# Variants of a minibinder against a LigA subunit domain protein

The target was the extradiol ring-cleavage dioxygenase LigAB LigA subunit domain-containing protein from Bacteria candidate phyla.

Target sequence: MIRTSYPLNRILTAIARRHETKERLTDDDLAGHQLGEDERRALKAGDIVGLYQLGANPYLIRRVFRPRFPV

Starting binder, the first template: MSEKERRERERRLREFLRLSKIGLYQFFAEILRVKKERPGKVPYSEEEIRKVFNETKRIYDEYLREGKGSLKEMEDELDKKDNDFTEMIPLPD

The predicted pose of the binder on its target:
């Protein structure tokens, strides 16, 4: 893991702690977080590969974006 | 969906599950680090933390290494145990 995005992991941790899963995030979910445009776009699209490349922890990606996985 | 497409999808999912397991280890190390530096943020004993981590790791290992169970069964069990482990992750500042 070369890149770490603290804002991505902060928002994903909060969602995971609420025991929620998402197909994608909304503007309301992102409010108050300091995100780059790429990060915002990936979260709103539910782009799990892009989130990994941007530095989100893959445990959190799996936990939060469970509906995006084909099972 | 063809048999080839199904096998490729399963291969990609296994690859991501291996990455997710690395992420699990990273959070395990983070939980222990925060517990040492700021113990009030992690109100669990090291024994409790290790037990939950090992149970979660076992679910990954049973599927990834041993080929036991269906993917759906693994993911259903993991979803249950993820809640236990997730409760231990300290919220970032």
């Amino acid at each position: 893991m070369i890149r770490t995005s603290y804002p991505l992991n902060r928002i994903l941790t909060a969602i995971a702690r609420r025991h929620e899963t998402k197909e994608r995030l909304t503007d309301d979910d992102l409010a108050g977080h300091q995100l780059g445009e790429d990060e915002r776009r990936a979260l709103k699209a539910g782009d799990i590969v892009g989130l990994y490349q941007l530095g989100a922890n893959p445990y959190l990606i799996r936990r939060v974006f469970r509906p995006r996985f084909p099972v | 969906m063809s048999e080839k497409e199904r096998r490729e999808r399963e291969r990609r999912l296994r690859e991501f599950l291996r990455l997710s397991k690395i992420g699990l280890y990273q959070f395990f190390a983070e939980i222990l680090r925060v517990k040492k530096e700021r113990p009030g943020k992690v109100p669990y004993s090291e024994e409790e933390i290790r037990k939950v981590f090992n149970e979660t790791k076992r679910i990954y290992d049973e599927y990834l290494r041993e080929g036991k169970g269906s993917l759906k069964e693994m993911e259903d069990e993991l979803d249950k145990k993820d809640n236990d482990f997730t409760e231990m992750i300290p919220l970032p500042d």

All structures and binding effects were computed, not measured.

## Step 1: Ser20Phe

Ser20, in the binder's first helix, only grazed target Pro58, Tyr59 and Arg62. The Ser20Phe variant's predicted engagement with the target faded, and the template was kept. The new ring lay against target Pro58, Arg62 and Phe69, while binder Phe16 lost target Pro58, Ile61 and Arg62, suggesting that the two phenylalanines competed for space.

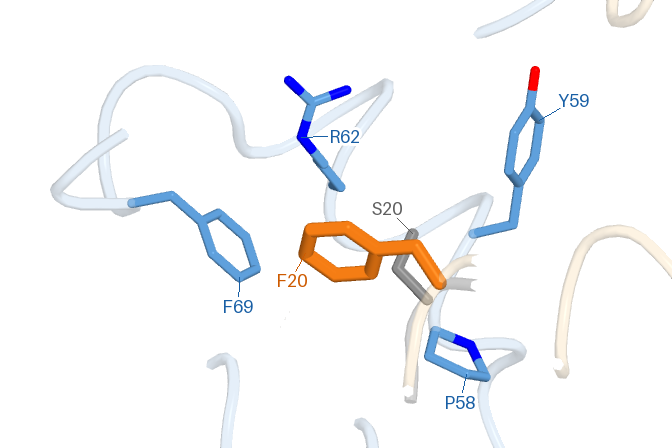
Ser20Phe, with the old side chain gray, the new one orange, and target Pro58, Tyr59, Arg62 and Phe69 blue. Here and below, any dashes link polar atoms that lie close in one sampled model; the description keeps to bonds found in a majority of the models.

## Step 2: Ser20Leu

The same lightly touching serine became leucine. The bottom line on Ser20Leu was far poorer predicted binding, so serine stayed. Leucine met target Arg62, which lost its salt bridge to binder Glu75. Added bulk here probably disturbed neighbouring interactions.

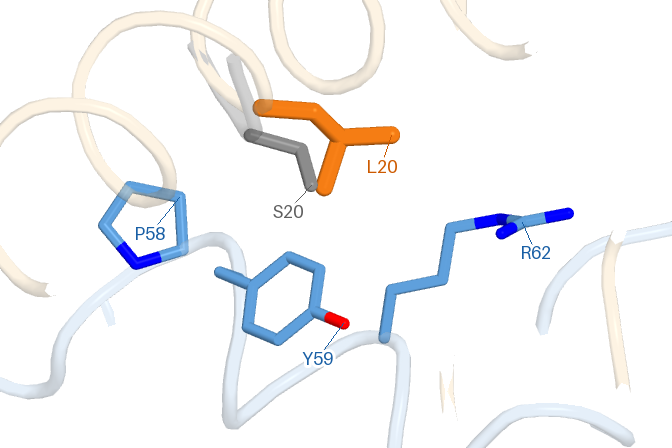
Ser20Leu beside target Pro58, Tyr59 and Arg62.

## Step 3: Leu71Ile

Leu71, in the binder's third helix, brushed target Val71. Leu71Ile was expected to leave affinity intact and was not adopted. Isoleucine found no lasting contact, so that light touch apparently contributed little.

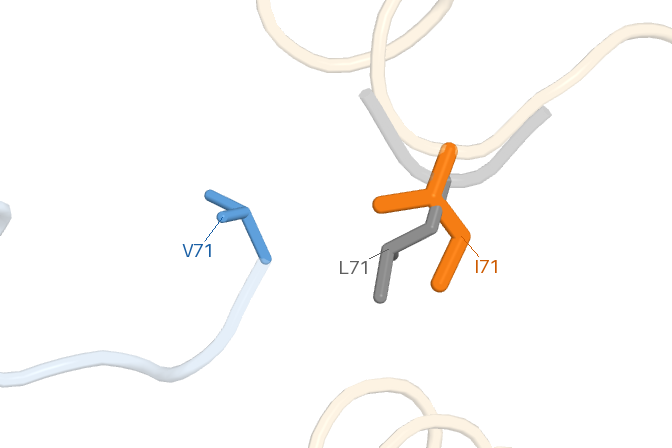
Leu71Ile with target Val71.

## Step 4: Glu87Asp

Binder Glu87, late in the third helix, hydrogen-bonded to target His19. With Glu87Asp, modelled engagement intensified, and the variant became the template. Aspartate kept that bond, and binder Thr86 gained one to target Arg63, although binder Gly23 lost its backbone bond to target Asn57. The shorter side chain may have let this helix settle more favorably.

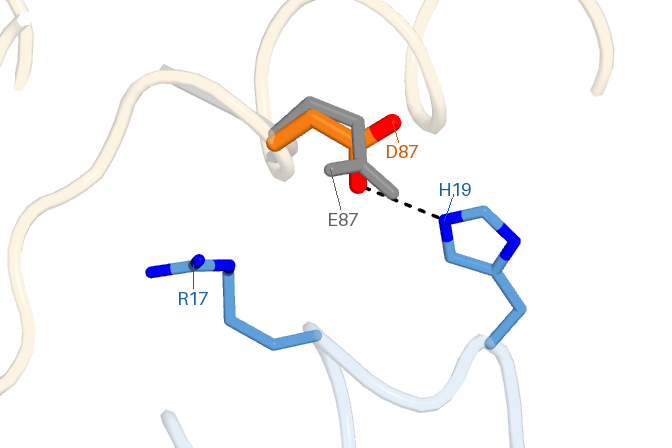
Glu87Asp with target Arg17 and His19.

## Step 5: Leu19Phe

Leu19, in the binder's first helix, rested on target Tyr52 and Pro58. Leu19Phe came down to poorer predicted binding and was dropped. Phenylalanine kept Pro58 but lost Tyr52, perhaps because a rigid ring fitted between them less well than branched leucine.

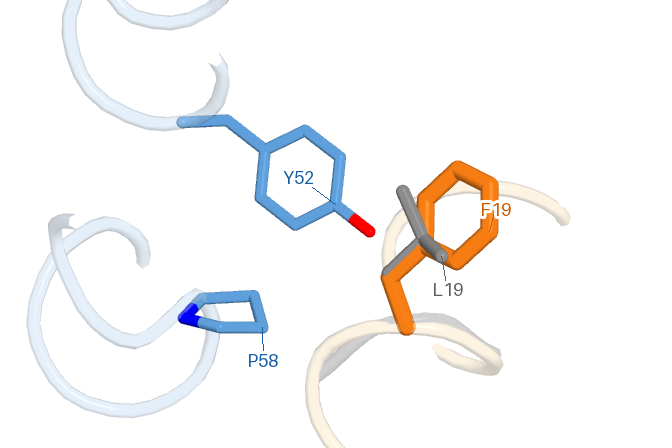
Leu19Phe with target Tyr52 and Pro58.

## Step 6: Phe16Leu

Phe16, also in the binder's first helix, covered a hydrophobic patch of target Ile48, Pro58, Ile61 and Phe69. Phe16Leu was expected to lower affinity, leaving the template unchanged. The binder docked differently, with leucine against target Tyr59, which suggests that the ring had helped set the orientation.

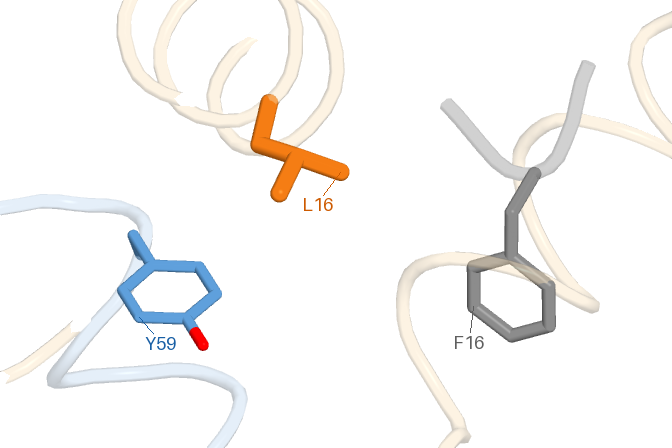
Phe16Leu near target Tyr59, with the old binder laid onto the new pose.

## Step 7: Gly23Thr

Binder Gly23 lay where the first helix skimmed target Asn57 and Tyr59. The Gly23Thr variant's computed engagement faded sharply, and glycine was retained. No reliable bound arrangement emerged. A branched side chain plausibly had no room at this close approach.

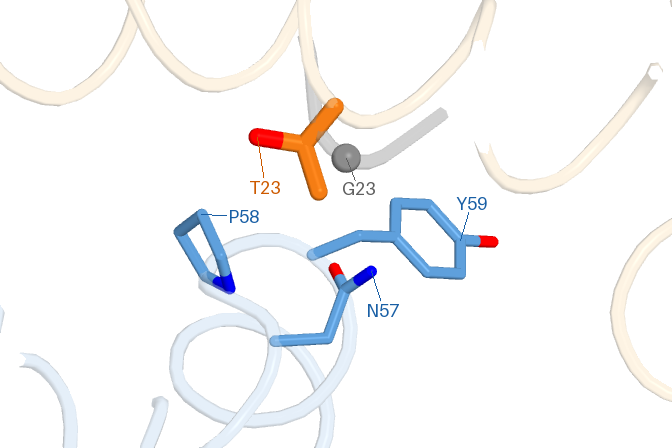
Gly23Thr laid onto the earlier pose, with target Asn57, Pro58 and Tyr59.

## Step 8: Phe27Asn

Phe27, further along the binder's first helix, leaned on target Asn57, Tyr59 and Leu60. On balance, Phe27Asn left predicted binding unaffected, and the template stood. Asparagine hydrogen-bonded to target Asn57, as did the backbone of binder Gly23, so polar contacts may have offset the lost packing.

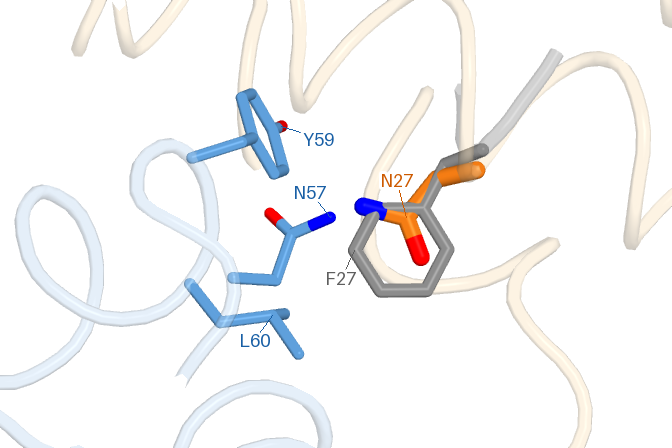
Phe27Asn with target Asn57, Tyr59 and Leu60.

## Step 9: Leu13Asn

Leu13, in the binder's first helix, sat against target Phe69. Leu13Asn was expected to lower affinity greatly and was discarded. The binder could not be placed with confidence. A short amide was presumably a poor substitute for hydrocarbon against that aromatic ring.

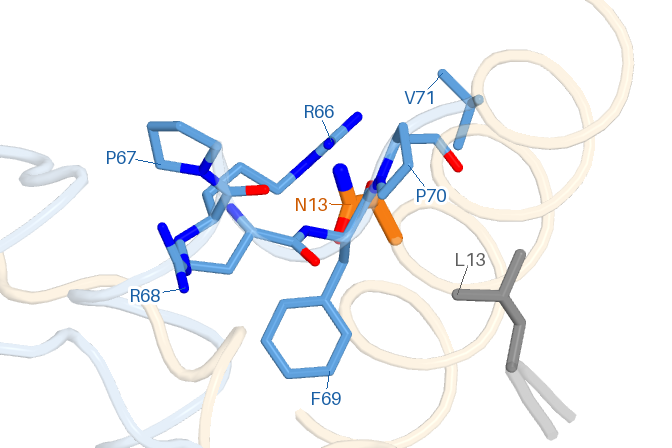
Leu13Asn laid onto the earlier pose, with target Arg66 through Val71.

## Step 10: Phe27Leu

Binder Phe27, still against target Asn57, Tyr59 and Leu60, was changed to leucine. Predicted engagement intensified, and the template became Phe27Leu/Glu87Asp. Leucine held the same partners, the binder's Gly23 backbone regained target Asn57, and binder Ile89 met target Thr13. The smaller side chain probably preserved packing while letting the helix seat better.

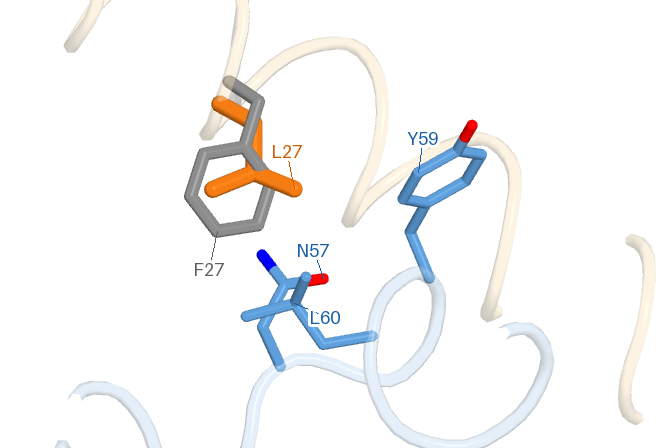
Phe27Leu with target Asn57, Tyr59 and Leu60.

## Step 11: Leu27Gln

Glutamine then replaced binder Leu27 over target Asn57, Tyr59 and Leu60. The net prediction for Leu27Gln was unaffected binding, and leucine remained. Glutamine still touched Asn57 and Leu60, though not Tyr59. Taken with the asparagine result, this suggested that the site did not require a hydrophobic residue.

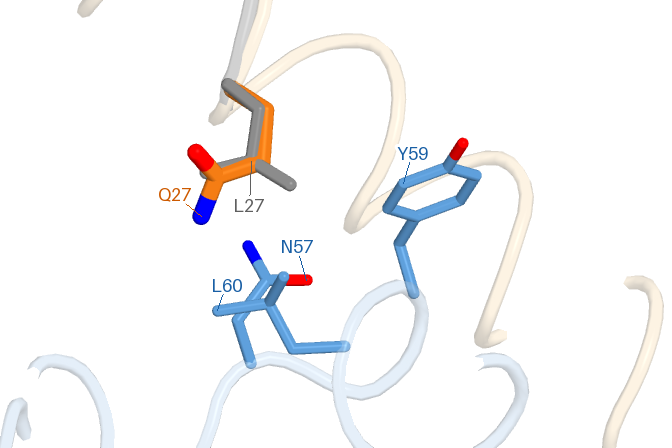
Leu27Gln with target Asn57, Tyr59 and Leu60.

## Step 12: Phe16Glu

In this template, binder Phe16 touched target Ile48, Pro58, Ile61, Arg62 and Phe69. Phe16Glu was expected to leave affinity roughly intact and was not carried forward. Glutamate retained only Phe69, and binder Leu13 and Leu19 also lost packing. The contacts did not explain why glutamate was tolerated when leucine was not.

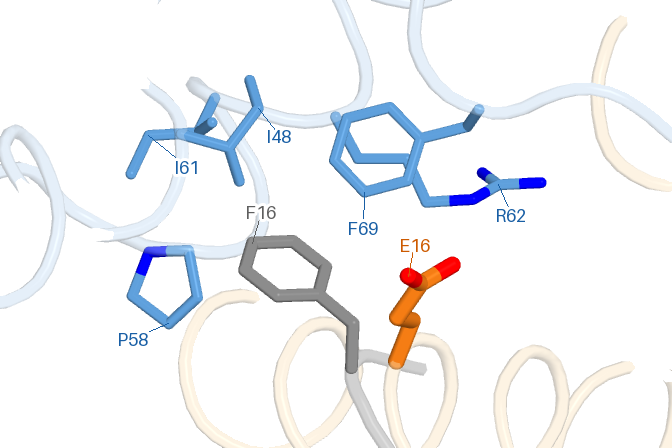
Phe16Glu with target Ile48, Pro58, Ile61, Arg62 and Phe69.

## Step 13: Ser20Tyr

Binder Ser20, just within reach of target Pro58, Tyr59 and Arg62, became tyrosine. Modelled engagement fell steeply, and the edit was set aside. The binder shifted, placing tyrosine on target Asn57 and Pro58 and costing binder Leu13 and Phe16 hydrophobic contacts. As with phenylalanine and leucine, crowding was the likely cause.

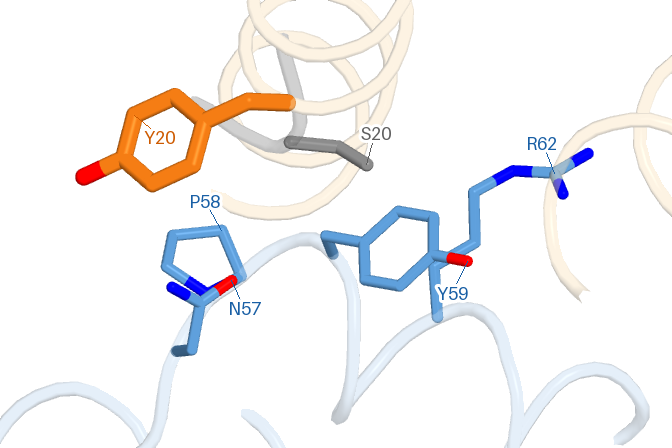
Ser20Tyr with target Asn57, Pro58, Tyr59 and Arg62.

## Step 14: Glu75Met

Glu75, in the binder's third helix, formed a salt bridge with target Arg66. The upshot of Glu75Met was greatly improved predicted binding, and the edit joined the template. Methionine lay along target Arg62, Arg66 and Val71, while binder Lys72 reached that valine and binder Leu78 met target Arg62. A flexible nonpolar chain probably suited the valine and the arginines' aliphatic stems, with binder Asp79 still pairing with the charge of Arg66.

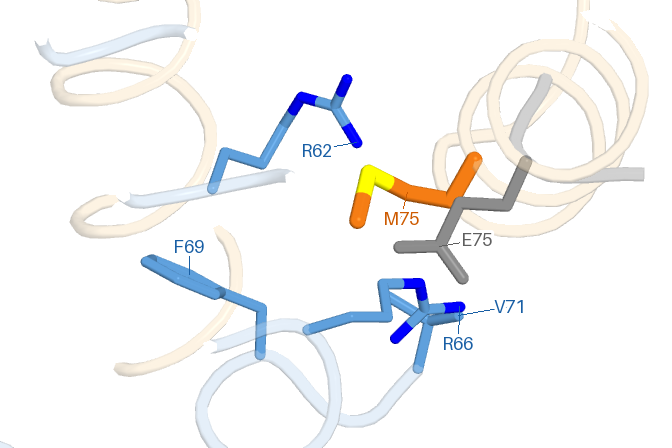
Glu75Met with target Arg62, Arg66, Phe69 and Val71.

## Step 15: Leu13Arg

Binder Leu13 still contacted target Phe69. Leu13Arg was expected to reduce affinity severely, so leucine stayed. As with asparagine, there was no dependable model of the complex, consistent with a need for nonpolar packing here.

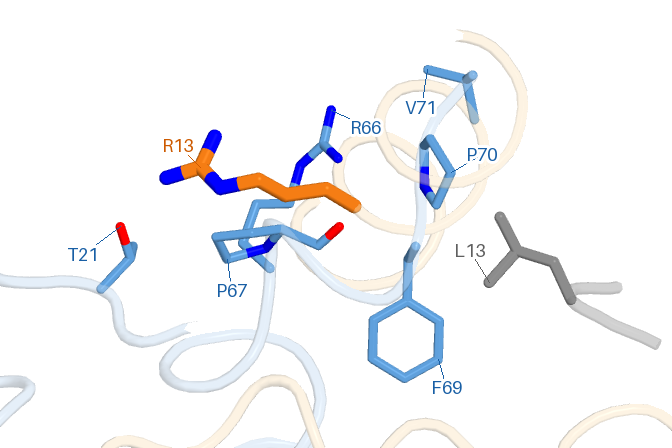
Leu13Arg laid onto the earlier pose, with target Thr21, Arg66, Pro67, Phe69, Pro70 and Val71.

## Step 16: Leu91Asn

Leu91, in the binder's C-terminal loop, lay across target Thr13, Ala14 and Arg17. The Leu91Asn variant's predicted engagement remained steady, and the template was unchanged. Asparagine packed against and hydrogen-bonded to target Arg17, which also gained a bond to the backbone of binder Asp87. These bonds may have compensated for the lost nonpolar contact.

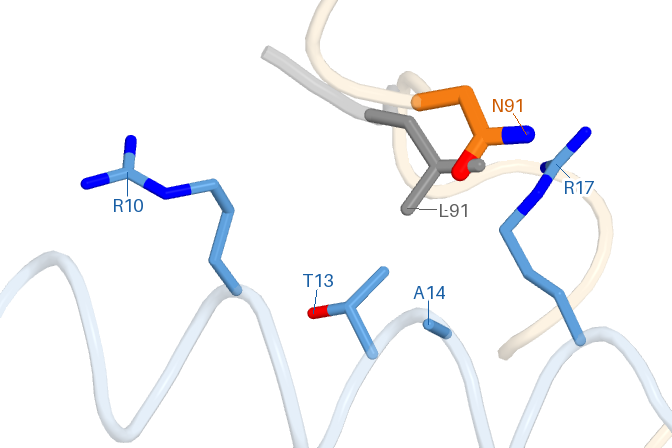
Leu91Asn with target Arg10, Thr13, Ala14 and Arg17.

## Step 17: Asp87Glu

Binder Asp87, which touched and hydrogen-bonded to target His19, was returned to glutamate. Overall, computed binding was unaffected, and aspartate was kept. Glutamate preserved both interactions and added a backbone bond to target Arg17. Aspartate's earlier advantage may therefore have depended on the surrounding sequence.

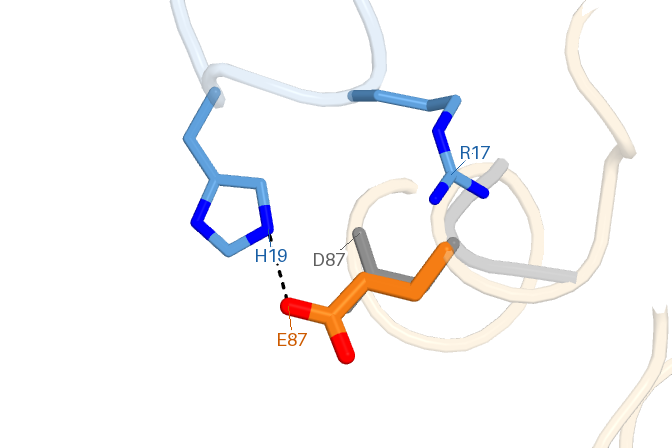
Asp87Glu with target Arg17 and His19.

## Step 18: Phe16Trp

Binder Phe16 remained against target Ile48, Pro58, Ile61, Arg62 and Phe69. Phe16Trp was expected to lower affinity drastically and was rejected. The binder adopted another pose, with tryptophan on target Asn57 and Leu60, probably because the indole was too large for the original site.

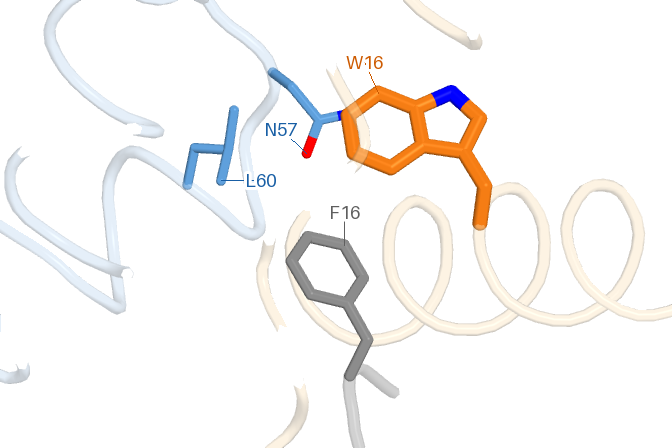
Phe16Trp near target Asn57 and Leu60, with the old binder laid onto the new pose.

## Phe27Leu/Glu75Met/Glu87Asp

The best design carried Phe27Leu/Glu75Met/Glu87Asp. Its interface was confidently modelled, and its predicted binding was far better than that of the start.

Final sequence: MSEKERRERERRLREFLRLSKIGLYQLFAEILRVKKERPGKVPYSEEEIRKVFNETKRIYDEYLREGKGSLKEMMDELDKKDNDFTDMIPLPD

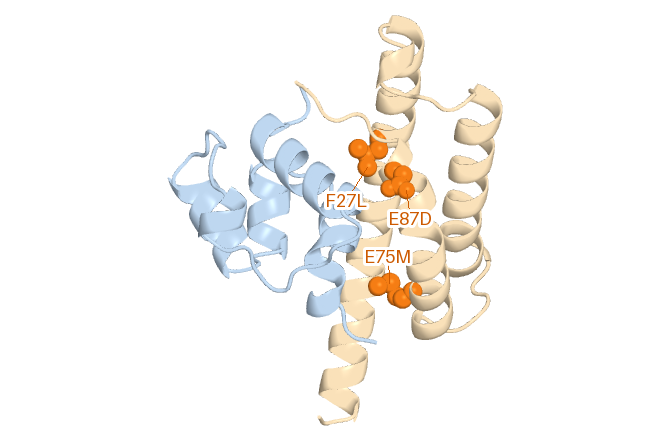
The final complex, with the target pale blue, the binder pale orange and the side chains that differ from the start as orange spheres.

## What this target wants from a binder

On the binder's first helix, the predictions favored leucine at 13 against target Phe69, and leucine at 19 against target Tyr52 and Pro58. Phenylalanine at binder position 16 suited the hydrophobic patch, where leucine and tryptophan changed the pose, although glutamate was tolerated. Binder positions 20 and 23 did best as serine and glycine, and at 27 leucine outranked phenylalanine, with glutamine comparable to leucine.

On the third helix, the predictions strongly favored methionine at 75 against target Arg62, Arg66 and Val71, while either acidic residue at 87 ultimately served target His19. Binder Asp79 and Asp82 paired with the target's arginines but were never varied. In the binder's tail, position 91 accepted leucine or asparagine. The changes to avoid in the binder, by these predictions, were added bulk at 20 or 23, polar or charged residues at 13, phenylalanine at 19, and leucine or tryptophan at 16.